The target is a bacterial divalent cation tolerance protein. The site bound here spans the edge of a β-sheet, the adjoining helices and a loop rich in exposed backbone groups. The binder is a nanobody of 121 residues, and both chains are numbered sequentially rather than by an antibody scheme. All structures and effects on binding come from a prediction model, not from laboratory measurement.

Target sequence: MNIIVYTTCPNEEVARTISHKVVTERLAACVHRHQAGTSVYEWEGRVEEDSEILLMIKTKEKLYEPLEAAILEAHPYDVPEIIAVSIDNGLAAYLRWIDHLD

Starting nanobody: QVQLVESGGGLVQAGGSLRLSCAASGYPSSSKTIGWFRQAPGKEREGVAAMNWIPGFTLYADSVKGRFTISRDKGKNTVYLQMDSLKPEDTATYYCAAARRFRSNLEIEQWGQGTQVTVSS

Structure prediction before any mutation:
């Protein structure tokens, strides 16, 4: 099964580092790095905003755990956003290309 | 359980320098982040500087940028706060803390006991 893993980074340097690490280590087929956006959340009774960079990571389900570990190793947050969603449908050739990770 | 011990506080004239140390001992914390905080009498405790194990990642309060530098010993559980160009407004009890970072926020897991810094005019 193929998945998309999302993580948000505090700046370009962290985003670039994680993107290159996970592709170089063959833990992800592709990472699309978004331009900086705004994350809105509650912290201790207050609504806060942070500028963050979203990474959209395409990989195989069986690689989730080592991918998560690699992100955690390079991520400056102790509790970063790392979430996965299943790819239900896609272009067969593209999904097969993701499957070449091994 | 980790114990955090600060040292290096004292009395110094304005414009002077001090170097604070925070030594961690006992059961190691799982936290990636060590921070320095300070509290002046009658004021709330505020963050001063923080760093983690990821190279090149440090945080500073606006009021200390360019004057204070956080660093750590390679291979040791000691974090330093180099304080240069000290001002009377920097007078406070300084605390070391082990913390978990959630975006731009810190959740404190363990406080040190504090060391006093007094800057005379």

In the starting design, CDR1 Lys32 hydrogen-bonds to the backbone of target Leu72, His75 and Tyr77, and CDR2 lies against target Ala74 and Pro76. CDR3 pairs its backbone with target Asp78, then reaches the strands bearing Tyr41, Trp43, Glu48, Asp50 and Glu52. Each candidate is compared with the reference, the best design so far, which is initially this one. All edits are in the nanobody.

Candidate 1 combines R100W and R101V in CDR3, and predicted affinity is essentially unchanged. Trp100 keeps the contact with target Asp78 and adds Val79, while Val101 preserves the Tyr77 contact and the backbone bonds to Asp78. Those bonds need no particular side chain, which may explain the tolerance. Neither edit is kept.

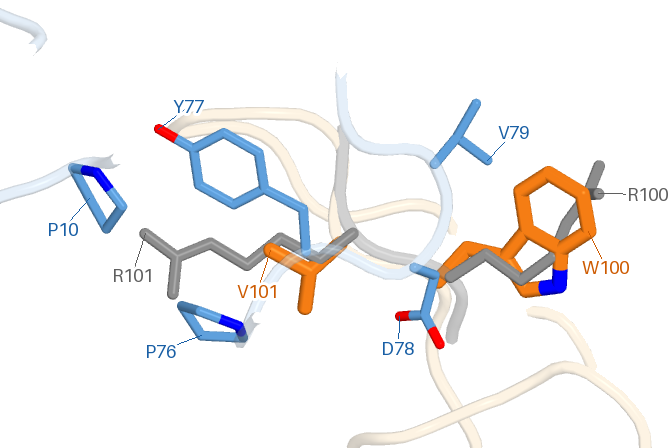
R100W and R101V near target Tyr77, Asp78 and Val79, with old side chains in gray, new ones in orange and target residues in blue. The close-ups each come from a single predicted structure, whose polar contacts are dashed; the text follows the consensus of the predictions, so the two can differ.

With K32R in CDR1 and F102W in CDR3, candidate 2 gives a predicted gain. Arg32 retains the lysine's hydrogen bonds and adds a salt bridge to target Asp78, as suits a guanidinium group able to serve several acceptors at once. Trp102 meets target Trp43 and Val79 as phenylalanine did, but with a larger ring. Either could contribute, and both enter the reference.

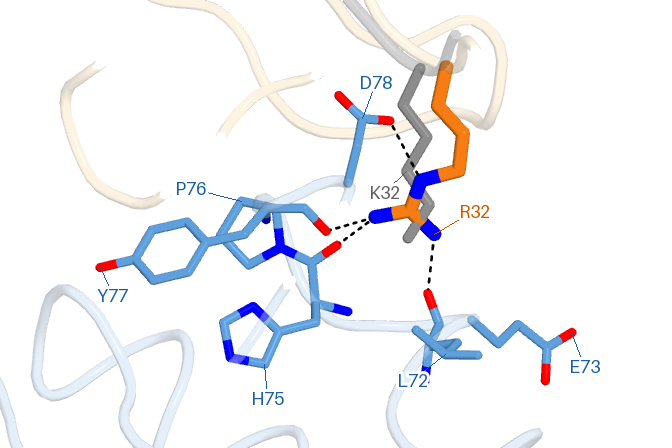
K32R beside target Leu72, His75, Tyr77 and Asp78.

Candidate 3 carries N52Y in CDR2 with R103G and L106F in CDR3. Predicted affinity falls sharply, and the model cannot place the binder reliably. Glycine removes the arginine that lay against target Tyr41 and Tyr77 and formed salt bridges with Glu52 and Glu81. That is a plausible cause, although the other edits add bulk where the binder only grazed the target.

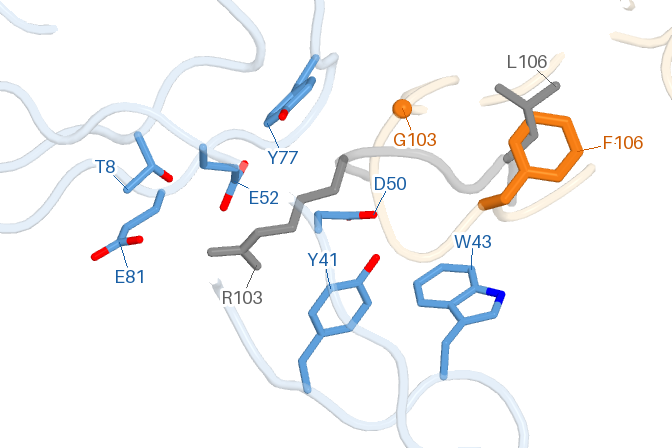
R103G and L106F overlaid on the reference pose, near target Tyr41, Trp43, Glu52 and Tyr77.

The CDR2 edits P55N and F57Y make up candidate 4, and predicted affinity rises. Pro55 had no lasting contact, whereas Asn55 hydrogen-bonds to the backbone of target Glu73 and His75. Carbonyls at a helix end often lack partners, so an amide donor is well suited here. Tyr57 keeps the contact with target Pro76 and extends to Val14. Both edits are carried forward.

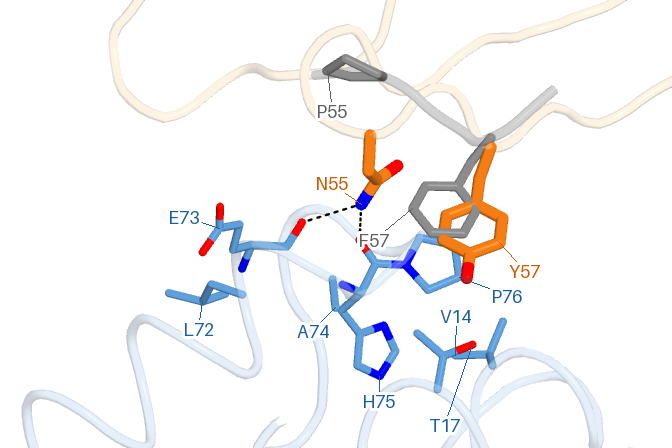
P55N and F57Y with target Val14, Glu73, His75 and Pro76.

Candidate 5 joins S30K and S31I in CDR1 to N52D in CDR2, at a large predicted loss. No dependable pose emerges. Binder Asn52 had bonded to the backbone of target Pro76, and aspartate cannot donate to a carbonyl. Larger residues in place of the serines, which only brushed target Asp78, may also interfere.

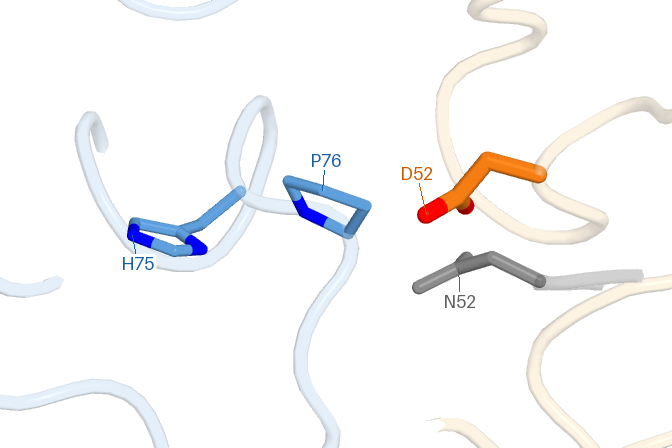
N52D next to target His75 and Pro76.

For candidate 6, with R101A and W102Y in CDR3, predicted affinity falls. Ala101 keeps the backbone pairing with target Asp78 and Val79 but loses Pro76. Tyr102 still touches target Trp43 and Val79 with a smaller ring. Reduced buried surface may outweigh the new CDR2 hydrogen bonds to target Ala74 and Asn11.

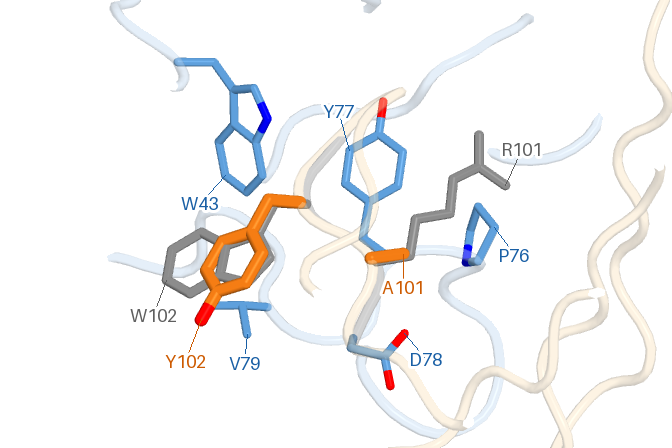
R101A and W102Y against target Trp43, Pro76, Tyr77 and Val79.

Candidate 7 pairs Y57N in CDR2 with N105Q in CDR3 and shows a predicted loss. Asn57 gains a bond to the backbone of target Ala74 but gives up Val14. Gln105 stays against target Trp43 and bonded to Tyr41, yet no longer bonds to Glu48. Either missing contact could matter.

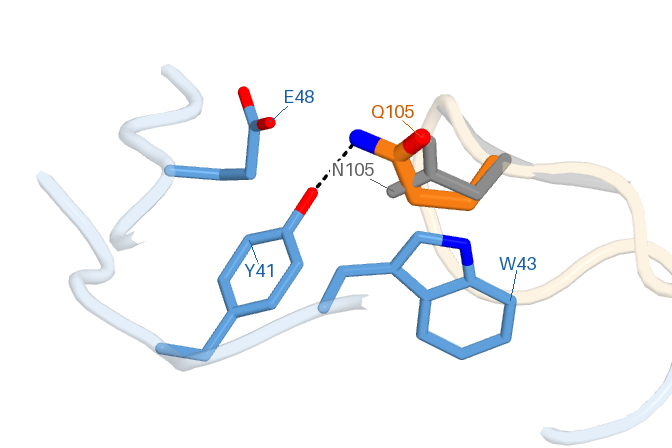
N105Q among target Tyr41, Trp43 and Glu48.

In candidate 8, S30G in CDR1 accompanies S104H and N105H in CDR3, and predicted affinity rises. His104 keeps the serine's bond to target Asp50 and exchanges Tyr41 for Glu48. His105 preserves the bonds to target Tyr41 and Glu48 while resting against both Tyr41 and Trp43. Imidazole offers a hydrogen-bond donor and a flat face, which seems to suit this acidic, aromatic patch. Gly30 makes no lasting contact, and the salt bridge from Arg103 to target Glu81 lapses. All three edits join the reference.

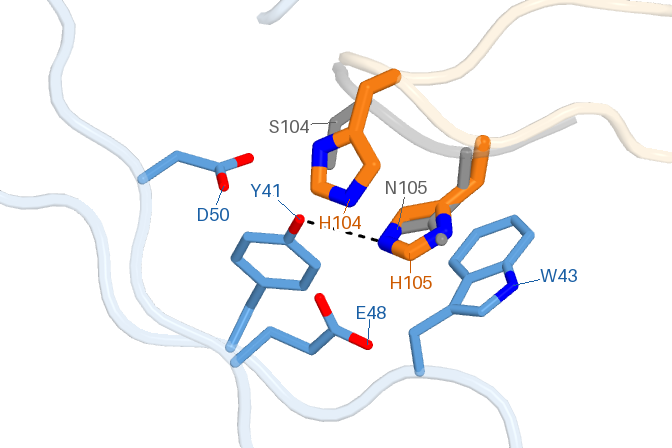
S104H and N105H with target Tyr41, Trp43, Glu48 and Asp50.

Candidate 9 introduces T33G in CDR1 and Y57L in CDR2. The predicted loss is large, and the binder's placement becomes uncertain. Glycine lacks the hydroxyl with which Thr33 bonded to target Asp78, and leucine may cover less of target Val14, His75 and Pro76 than the tyrosine did.

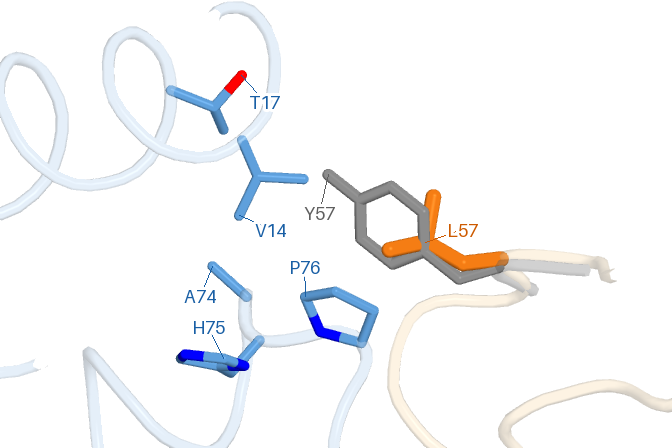
Y57L overlaid on the reference pose, near target Val14, His75 and Pro76.

With W102S and R103I in CDR3, candidate 10 drops steeply in predicted affinity. The model offers no trustworthy pose. Serine removes the ring lying against target Trp43 and Val79, while isoleucine cannot form the salt bridge to Glu52, so neighbouring anchors are probably lost together.

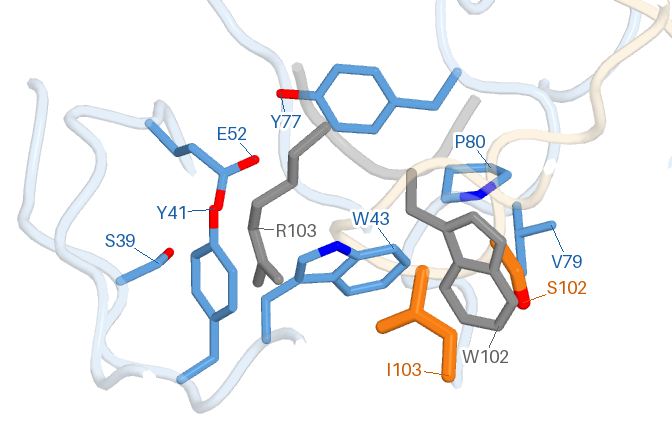
W102S and R103I overlaid on the reference pose, near target Trp43, Glu52, Tyr77 and Val79.

Candidate 11 combines S31W in CDR1 with A99S in CDR3, and a large predicted loss follows. The pose is again unresolved. Ser31 had no stable contact and Ala99 only skimmed target Asp78, so lost contacts do not explain the result. Crowding or altered loop shape is possible.

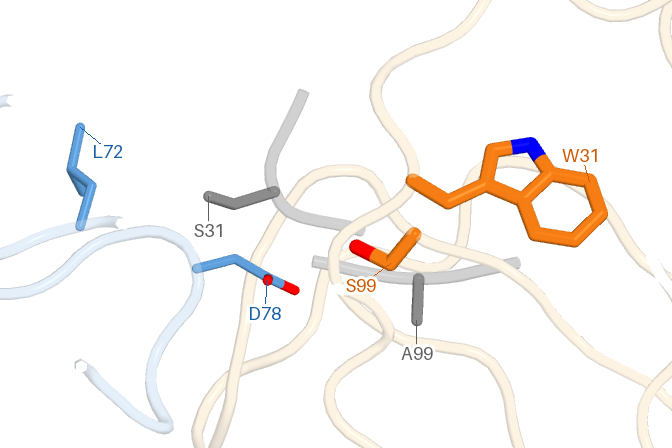
S31W and A99S overlaid on the reference pose, near target Leu72 and Asp78.

Y57L in CDR2 and R103F in CDR3 define candidate 12, whose predicted affinity falls markedly. The pose shifts, and Phe103 lies by target Val79 and Glu81, abandoning the arginine's contacts with Tyr41, Asp50, Glu52 and Tyr77. Binder His104 loses its bonds to target Glu48 and Asp50, and Leu57 trades Val14 for Ala74. An uncharged ring appears unable to hold CDR3 against the acidic strands.

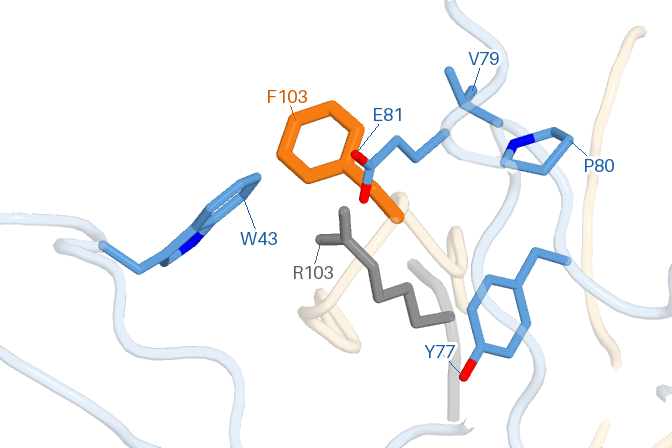
R103F near target Tyr77, Val79 and Glu81, with the reference binder overlaid on the new pose.

Candidate 13 carries P28I in CDR1 with I108P and E109L in CDR3, and yields a predicted gain. None of these positions makes a lasting contact before or after. Elsewhere, binder Asn52 gains a bond to the backbone of target His75 and Arg100 regains Asp78, while Tyr57 leaves His75. The contacts explain little, and the effect may arise through loop conformation. All three edits are retained.

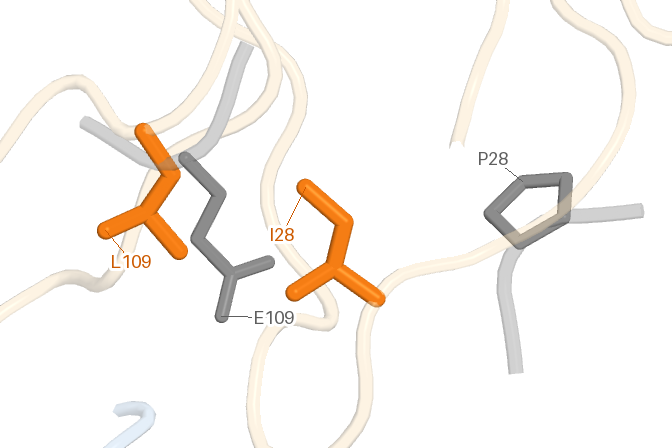
P28I and E109L, with the previous binder overlaid on the new pose and no target residue close enough to draw.

Candidate 14 brings together I54L and Y57Q in CDR2 and R103H in CDR3. Predicted affinity falls sharply, leaving no reliable pose. Ile54 was marginal to the interface, but glutamine removes the ring against target Val14 and Pro76. Histidine, shorter than arginine and mostly neutral, is unlikely to sustain the salt bridge to target Glu52.

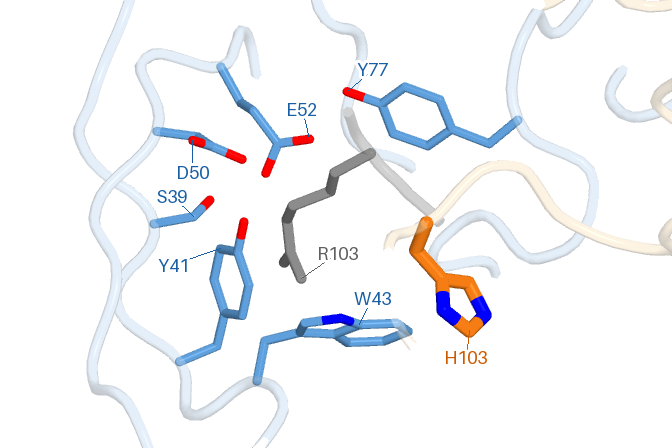
R103H overlaid on the reference pose, near target Tyr41, Asp50, Glu52 and Tyr77.

For candidate 15, T33L in CDR1 and Y57F in CDR2 produce a large predicted loss. Leu33 cannot hydrogen-bond to target Asp78, and binder Arg32 and Asn52 lose bonds to Asp78 and His75, respectively. Phe57 retains target Val14 and Pro76 and adds His75. This points toward the missing threonine hydroxyl, although the edits are not tested separately.

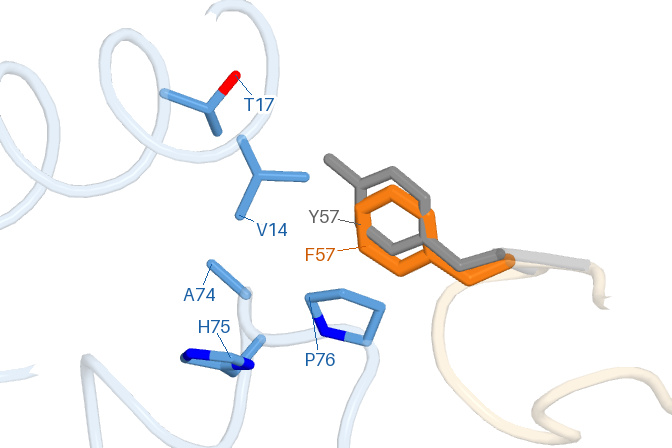
Y57F against target Val14, His75 and Pro76.

Candidate 16 has S31L and R32Q in CDR1 with R101M in CDR3, and predicted affinity falls far below the reference. Gln32 keeps only its backbone bond to target Asp78, losing the salt bridge and the bonds to Leu72 and Tyr77, presumably for want of charge and reach. Met101 loses target Pro76, while Leu31 remains peripheral. Both CDR3 histidines also release target Glu48.

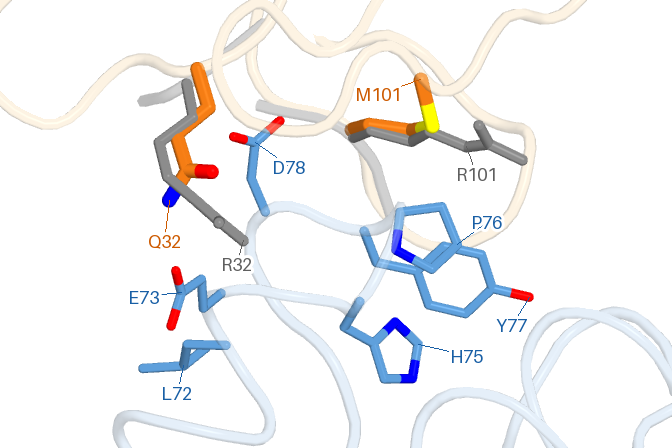
R32Q and R101M with target Leu72, Pro76, Tyr77 and Asp78.

R32Y in CDR1 and H105L in CDR3 give candidate 17 a large predicted loss. Tyr32, like the glutamine, retains only the backbone bond to target Asp78. Leu105 still touches target Tyr41 and Trp43 but cannot hydrogen-bond to Tyr41 or Glu48. Nonpolar contact seems a poor substitute for these polar interactions.

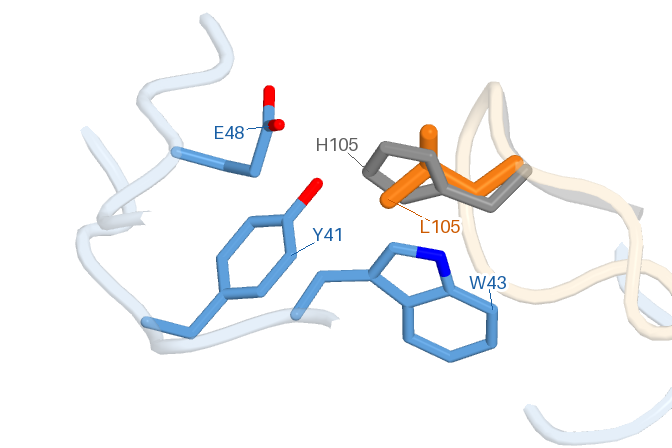
H105L among target Tyr41, Trp43 and Glu48.

Candidate 18 pairs Y57L in CDR2 with R101L in CDR3, and predicted affinity drops steeply. Leu57 loses target Val14, and Leu101 loses Pro76 and the backbone pairing with Val79. The histidines' bonds to target Glu48 disappear, although Arg103 gains a salt bridge to Asp50. Since valine at binder position 101 was tolerated in an earlier background, the loss cannot simply be assigned to removing that charge.

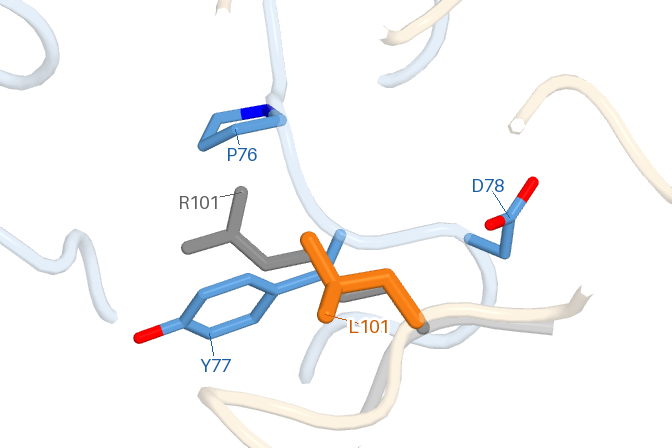
R101L beside target Pro76, Tyr77 and Asp78.

Candidate 19 places R32H in CDR1, Y57K in CDR2 and R103N in CDR3, with a large predicted loss. The model finds no settled pose. The edits remove the arginines paired with target Asp78 and Glu52 and put a charge where a ring met Val14 and Pro76. Any of these could contribute.

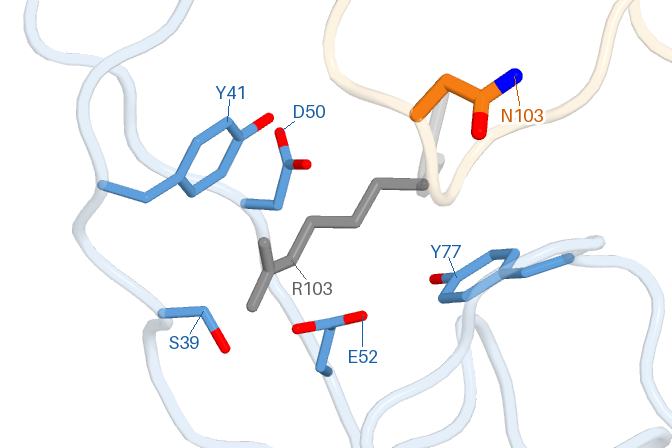
R103N overlaid on the reference pose, near target Tyr41, Asp50, Glu52 and Tyr77.

The best design overall is candidate 13, with a confidently modelled interface and a large predicted gain over the start. It carries P28I, S30G, K32R, P55N, F57Y, F102W, S104H, N105H, I108P and E109L.

Final nanobody: QVQLVESGGGLVQAGGSLRLSCAASGYISGSRTIGWFRQAPGKEREGVAAMNWINGYTLYADSVKGRFTISRDKGKNTVYLQMDSLKPEDTATYYCAAARRWRHHLEPLQWGQGTQVTVSS

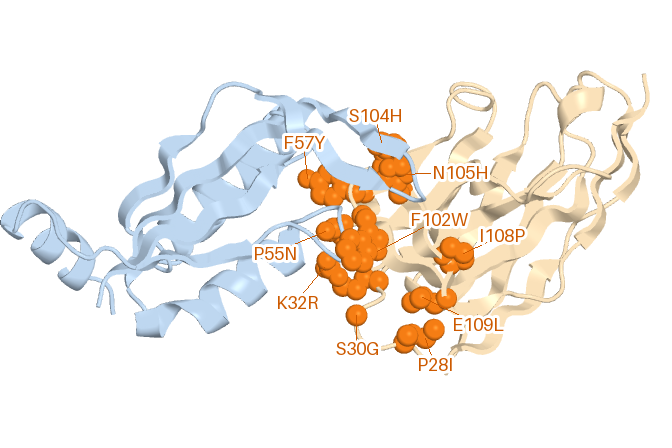
The final complex, with the target in pale blue, the binder in pale orange and side chains that differ from the start as orange spheres.

The predictions favor a binder that surrounds the target loop from His75 to Val79 with hydrogen-bond donors and carries positive charge to the acidic strands. Because every candidate combines edits, the preferences at single positions are inferences. Target Asp78 is best served by binder Arg32, the Thr33 hydroxyl and backbone pairing at position 101, where the side chain appears more negotiable. Asparagines at binder positions 52 and 55 suit the exposed backbone nearby. Aromatic rings are favored at position 57, against target Val14 and Pro76, and at position 102, against Trp43 and Val79. On the strands, the preferred arrangement is binder Arg103 paired with target Glu52, followed by histidines at 104 and 105 to engage Tyr41, Trp43, Glu48 and Asp50.

The predictions disfavor removing the positive charge at binder position 32 or 103, losing the hydroxyl at 33, and placing non-aromatic residues at 57 or 102. Bulky residues at position 31 and replacements of Asn52 also appear only in candidates with large predicted losses.